Substitutions in a minibinder against a baseplate protein

Target, a baseplate protein: MATSTLYSHIYDAIQLQSKWDNAYLVFGKTSPWTDEDNPPQEDPNAAAIQEIVGYKKVRQFSLARPLEQGEQPTDTPYPVVTYNQQQWVLIPVDKAYTEKARWVYIEAEIQPDDFALGEYRQVGIHVDLKPANGVTKQSLLPSEVADPGILRFYENRKRQTRTSSVYALEQFLVKL

Starting binder: MDSANAEEFLRLIKEEDRLFDKDADMDEIEAVRAQLRAVGKKLTEEELEEAYKRSFGQPNYMNIYNQIKREKAA

In silico complex, binder last:
Amino acid sequence: MATSTLYSHIYDAIQLQSKWDNAYLVFGKTSPWTDEDNPPQEDPNAAAIQEIVGYKKVRQFSLARPLEQGEQPTDTPYPVVTYNQQQWVLIPVDKAYTEKARWVYIEAEIQPDDFALGEYRQVGIHVDLKPANGVTKQSLLPSEVADPGILRFYENRKRQTRTSSVYALEQFLVKL
Amino acid sequence: MDSANAEEFLRLIKEEDRLFDKDADMDEIEAVRAQLRAVGKKLTEEELEEAYKRSFGQPNYMNIYNQIKREKAA
Repeated sequence: MATSTLYSHIYDAIQLQSKWDNAYLVFGKTSPWTDEDNPPQEDPNAAAIQEIVGYKKVRQFSLARPLEQGEQPTDTPYPVVTYNQQQWVLIPVDKAYTEKARWVYIEAEIQPDDFALGEYRQVGIHVDLKPANGVTKQSLLPSEVADPGILRFYENRKRQTRTSSVYALEQFLVKL
Repeated sequence: MDSANAEEFLRLIKEEDRLFDKDADMDEIEAVRAQLRAVGKKLTEEELEEAYKRSFGQPNYMNIYNQIKREKAA
């Protein structure tokens, strides 16, 4: 049985990042989990998330690595973001192997009127998505998508709620 | 001259970010991205690196920077 190498995983992250131009975050699962405190484990055979609310054009699609133990944000020439109470260094593609950037950090801004207000519990990343003919909006309803492309990653989360006129920053991190 | 191209590149990065902030139509954003790639091809590696550093807080820069780096390496 063959073993994957670190450089293979970095290569995969680079290939994912190269899809940035037609990538969208997908949002869904408006009905409750059986246990809201313990979302179910993700199904690796899933081709789609559940109860899709909509898709949003990604704004940030960057290779990343964690900020190392003992490293300060000022020790790196690269931007640092916080995701899930951890700091991540955003790595340019030409430094990917040197920095061991096998993660991809993704973000999109959700405007108040992009989708129906309410709850969602799944977030994923689609690549190679094609909007329906003539649709040039950043936010797409399912009916506005001609080809959703490929769901590459998704995450089950505790309930998230959109209730106000304030935009929200949605963050998504994957490890290849 | 190199300074002028670098200044225009940084201006375009800010313009792309502004358009995203306004939830602008993707056609408008793509037009700016085309200009960014055209100007970016004129930049030296040092100018691209400097523009990257000066673009902290501009989330869209990484996408375009990476694309230009790929195109120059081809």

The structures and binding effects described here are computed predictions, and none is an experimental measurement.

1. P59R changes a binder loop proline that lies against target Arg59 and Gln60 and hydrogen-bonds to Gln60 through the backbone. Predicted affinity rises. The arginine keeps that bond and forms salt bridges with target Glu107 and Glu109, while binder Asn60 gains a hydrogen bond to target Arg59. Reaching the acidic side chains probably outweighs the repulsion from the target's own arginine. This design becomes the parent.

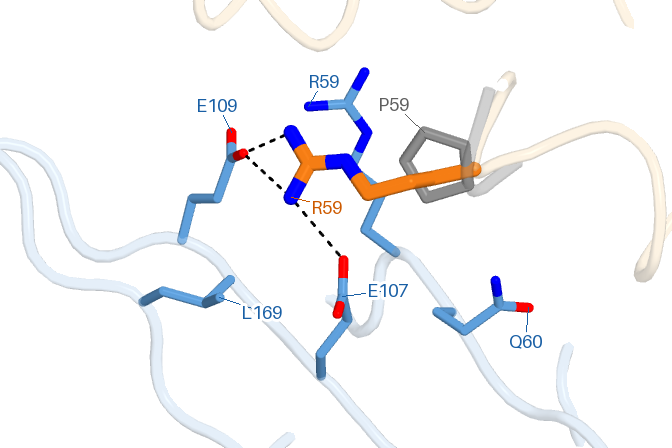
P59R near target Arg59, Gln60, Glu107 and Glu109, with the old side chain gray, the new one orange and target residues blue. Only one of the repeated predictions is pictured each time, with dashes for its possible hydrogen bonds; some don't hold up in repeat predictions, and the text doesn't count them.

2. N66I replaces an asparagine in the binder's fourth helix that touches target Gln17 and Val93 and hydrogen-bonds to the Val93 backbone. Predicted affinity falls sharply. Isoleucine contacts Val93 and Asp94 but cannot make the hydrogen bond, and binder Asp17 also loses its hold on target Arg59. The likely cost is a target backbone group left without its polar partner. Asn66 stays.

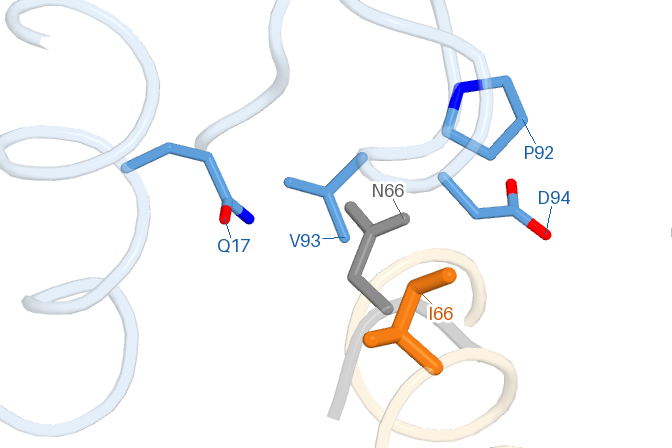
N66I beside target Gln17, Val93 and Asp94.

3. F20W/M62L alters Phe20, which rests against target Arg59 and Gln138 from the binder's first helix, and Met62, which meets target Leu90 and Pro92 from the fourth. Predicted affinity is essentially unchanged, so the parent stands. The tryptophan extends to target Lys57 and Val58, and the leucine keeps the methionine's partners, but binder Asn60 loses its hydrogen bond. Both substitutions could be neutral, or their effects could cancel.

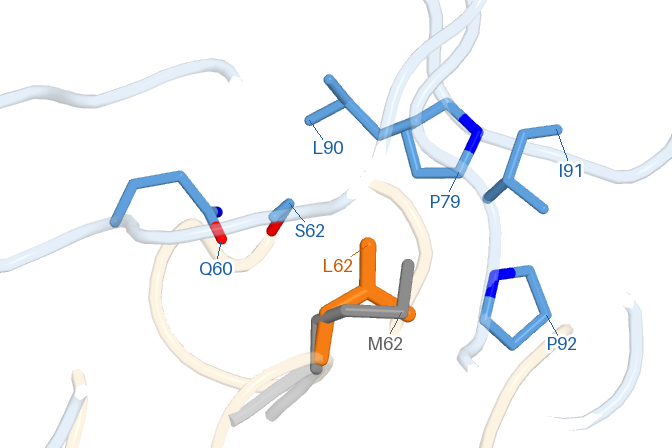
M62L with target Pro79, Leu90 and Pro92.

4. F20W now comes alone, enlarging the binder ring that sits against target Arg59 and Gln138. The substitution is expected to hurt and is not kept. Tryptophan retains both contacts and adds target Lys57, so touching more of the target is not enough. The bulkier indole may fit less comfortably among these long polar side chains, although the contacts show no clear fault.

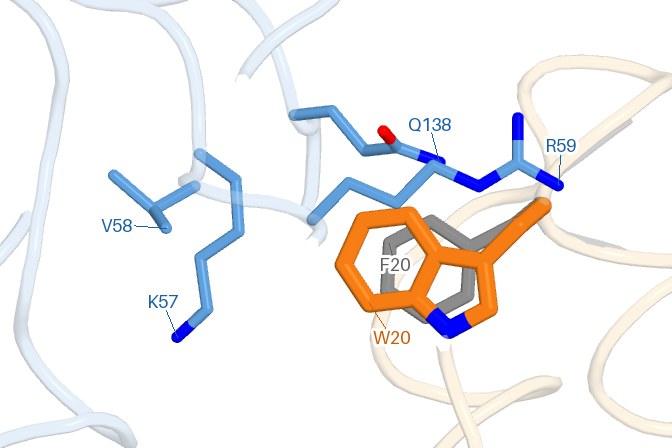
F20W among target Lys57, Val58, Arg59 and Gln138.

5. F20W/N60L combines the same ring change with replacement of binder Asn60, which starts the fourth helix and hydrogen-bonds to target Arg59. The result is a large fall in predicted affinity, and the pair is dropped. Leucine touches that arginine without bonding to it, and binder Asp17 loses its salt bridge there too. Since F20W alone costs less, the leucine probably adds a penalty.

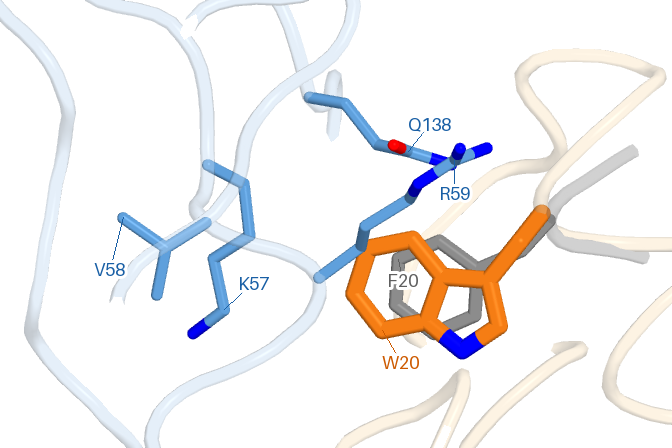
F20W next to target Lys57, Arg59 and Gln138.

6. M62L on its own swaps the binder methionine lying against target Leu90 and Pro92 for a branched side chain. It is expected neither to help nor to hurt, and Met62 remains. Leucine covers the same residues, suggesting that either hydrophobic side chain suits this patch. Binder Asn60 again loses its hydrogen bond, at no evident cost. Why step 3 escaped the tryptophan's penalty is unclear.

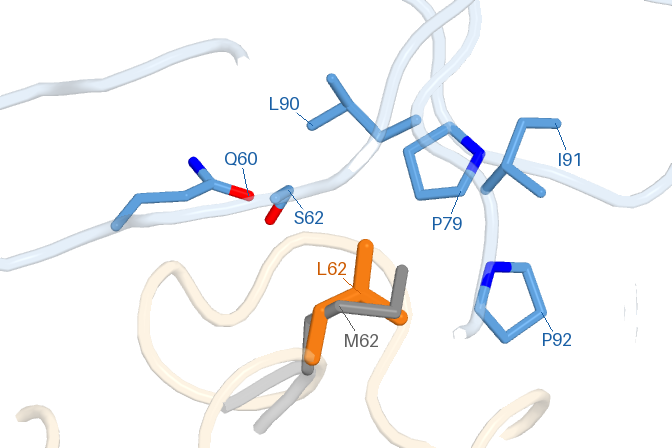
M62L facing target Leu90, Ile91 and Pro92.

7. F20W/R59K changes binder Phe20, beside target Arg59 and Gln138, along with binder Arg59, which bonds to the target's Gln60 backbone and pairs with Glu107 and Glu109. Predicted affinity falls, leaving the parent in place. The shorter lysine loses the salt bridges and the backbone bond while staying close to the target's positive Arg59. That looks unfavorable, but F20W alone gives a similar decline, so the lysine's share is uncertain.

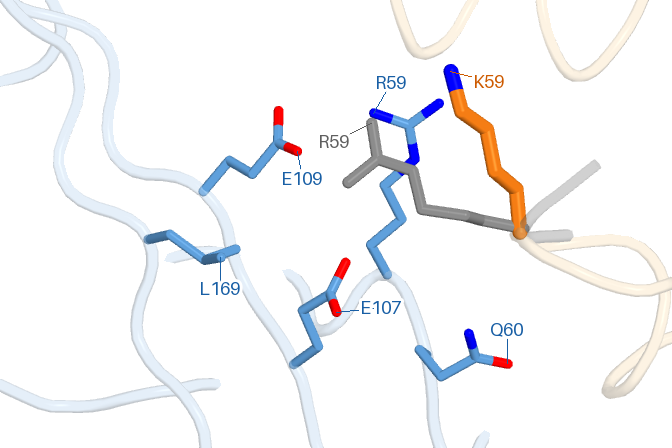
R59K near target Arg59, Gln60, Glu107 and Glu109.

8. D23E/Y52R involves two separate parts of the binder. Asp23, in a loop, forms a salt bridge with target Lys56, touches Gln111 and lies near the like-charged Asp114; Tyr52, in the third helix, leans on target Tyr78 and Pro79. The pair is expected to help and is carried forward. Glu23 keeps the salt bridge, stays near Asp114 and leaves Gln111. Arg52 lies along Tyr78 and Pro92 and hydrogen-bonds to the backbone of target Pro77. Binder Phe20 also gains contact with target Lys57 and a backbone bond to Gln138. Arginine plausibly suits this loop by offering both a long stem and a polar tip, but neither substitution can be credited separately.

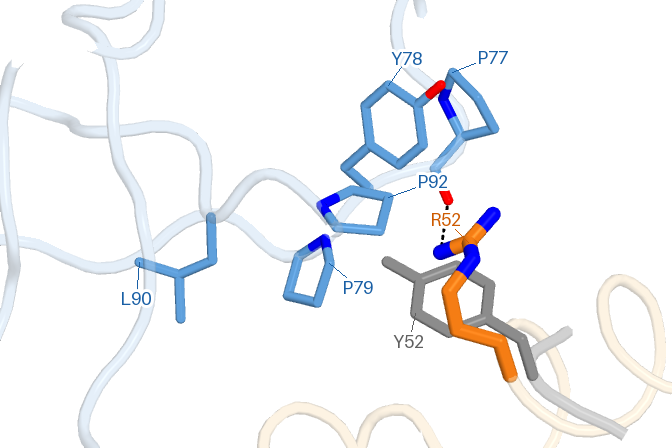
Y52R beside target Pro77, Tyr78, Pro79 and Pro92.

9. D17Y removes an aspartate in the binder's first helix that forms a salt bridge with target Arg59. Predicted affinity rises, making this the new parent. The tyrosine only grazes that arginine, and binder Arg59 loses its pairing with target Glu109. In return, binder Asn60 settles against target Arg59 and binder Gln67 hydrogen-bonds to target Trp20. The benefit may come from a subtle reseating of the binder, since the tyrosine's own contact does not explain it.

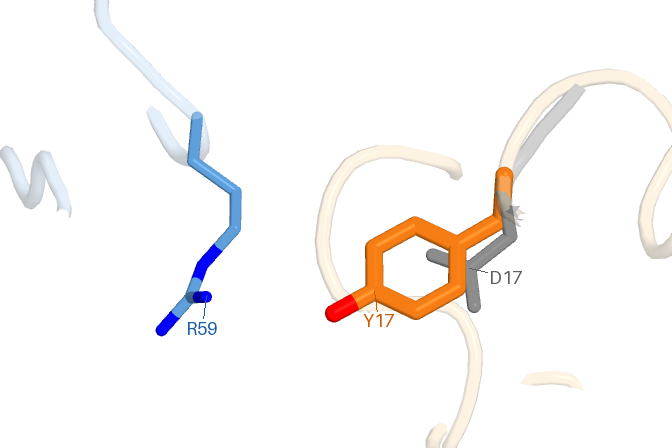
D17Y near target Arg59.

10. I64V shortens a side chain in the binder's fourth helix that only brushes target Trp20. Predicted affinity holds level, and the parent is retained. Valine makes the same glancing contact, so the missing carbon probably contributes little at this edge of the interface.

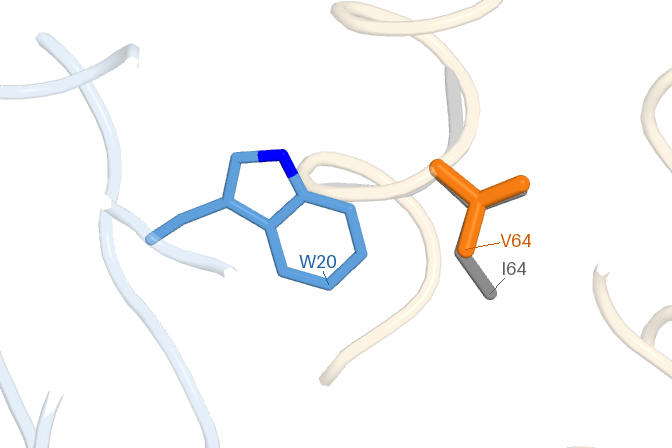
I64V beside target Trp20.

11. F20W returns in the current parent, where binder Phe20 touches target Lys57, Arg59 and Gln138 and makes a backbone hydrogen bond to Gln138. Here it is expected to hurt. Tryptophan gives up the Lys57 contact and the backbone bond, and although binder Glu23 gains a hydrogen bond to target Gln111, it also approaches the like-charged Glu109. Together with step 4, this suggests that the smaller ring fits better. Phe20 stays.

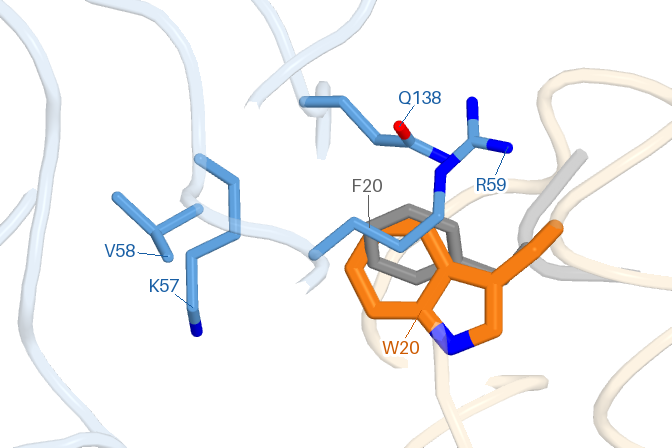
F20W with target Lys57, Arg59 and Gln138.

12. F20Y/R52M adds a hydroxyl to the binder ring that meets target Lys57, Arg59 and Gln138, and replaces the binder arginine that bonds to target Pro77 and touches Tyr78 and Pro92. Predicted affinity falls steeply, and neither substitution is kept. Tyr20 makes only faint contacts, with target Trp20, Lys57, Val58 and Gln138. Met52 keeps Pro92 but loses Tyr78 and cannot supply the hydrogen bond. Both sites loosen, so either could account for much of the loss.

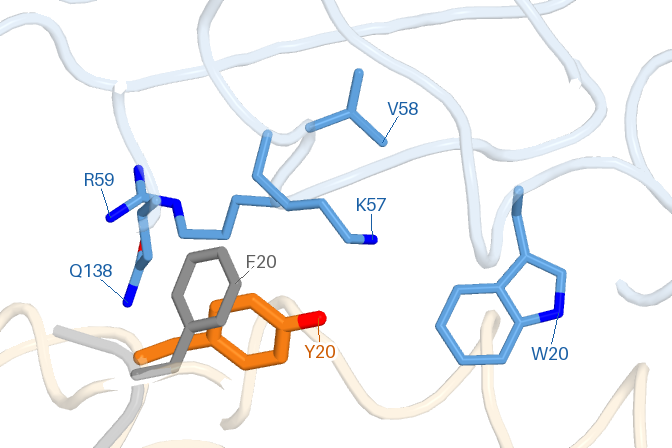
F20Y among target Trp20, Lys57, Val58, Arg59 and Gln138.

13. N60L acts alone on binder Asn60, which in this parent rests against target Arg59 without a hydrogen bond. The substitution is expected to hurt, so the asparagine remains. Leucine keeps the contact, and binder Met62 and Ile64 even gain some, which leaves the decline unexplained by the contacts. A small polar residue may simply be better suited to the start of a helix beside a charged group, consistent with step 5.

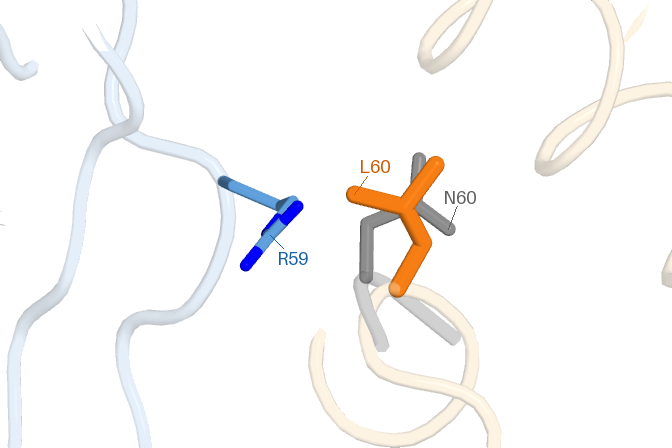
N60L against target Arg59.

14. F20W/E50S pairs the larger ring at the binder's contact with target Lys57, Arg59 and Gln138 with a change to Glu50, a third-helix residue that has no persistent target contact. A large drop in affinity is predicted, and the parent is unchanged. Trp20 of the binder keeps those neighbors but loses the backbone bond to Gln138, while Ser50 stays clear of the target. The drop exceeds that for F20W alone, perhaps because serine supports a helix less well than glutamate.

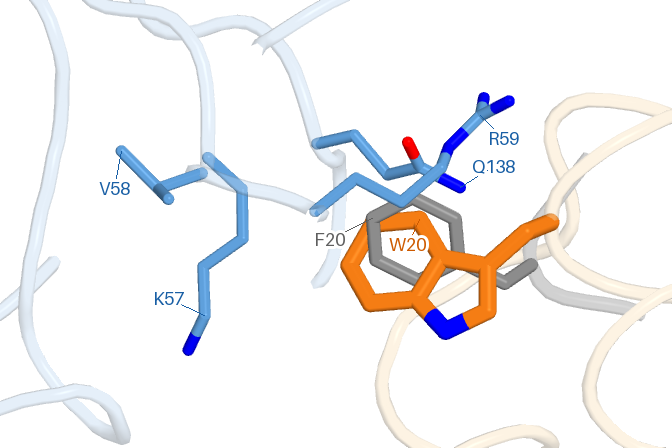
F20W alongside target Lys57, Val58, Arg59 and Gln138.

15. R33K/K69M changes two basic binder residues. Arg33, in the second helix, touches target Trp20 and pairs with target Asp21 near the like-charged Lys57; Lys69, in the fourth, forms a salt bridge with target Asp94. Predicted affinity shows no real change, and the pair is not adopted. Lys33 reproduces the arginine's contacts, while Met69 touches Asp94 without the charge pairing. That salt bridge may be dispensable, unless the other substitution masks its loss.

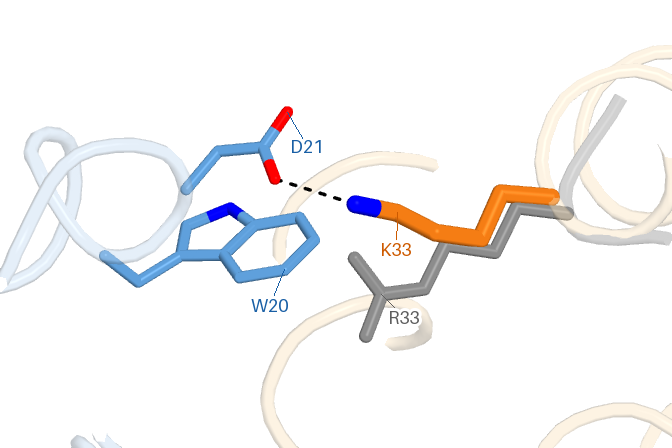
R33K with target Trp20 and Asp21.

The best design is the parent from step 9, carrying D17Y/D23E/Y52R/P59R. Its predicted affinity is much higher than that of the starting binder, and its interface is modelled with confidence.

Final binder: MDSANAEEFLRLIKEEYRLFDKEADMDEIEAVRAQLRAVGKKLTEEELEEARKRSFGQRNYMNIYNQIKREKAA

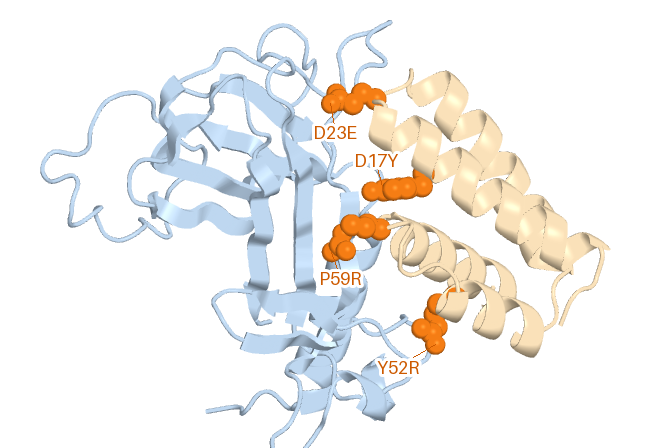
The final complex, with the target pale blue, the binder pale orange and the side chains that differ from the start as orange spheres.

For this target, the predictions favor arginine at binder position 59, long enough to reach target Glu107, and asparagine at 66, bonding to the target's Val93 backbone. They prefer phenylalanine at 20, against target Lys57, Arg59 and Gln138, asparagine over leucine at 60, and tyrosine over aspartate at 17. Arginine at 52, by the target's Pro77 loop, and glutamate at 23, by target Lys56, are supported as a pair.

The modelled interface also rests on binder residues that were never varied: Asp25 and Met26 at target Thr136, Asn63 at the backbone of target Arg59 and Phe61, and Arg70 at target Ile14 and Gln17. There is more freedom at binder position 62, which takes methionine or leucine, and at 64, which takes isoleucine or valine. Lysine at 33 and methionine at 69 are tolerated together.

The predictions argue against tryptophan at binder position 20 and against hydrophobic replacements for Asn60 or Asn66. Tyr20, Ser50, Met52 and Lys59 also call for caution in the binder, though each appeared only alongside another substitution. Overall, the modelled target favors well-placed polar groups and a close fit over added hydrophobic bulk.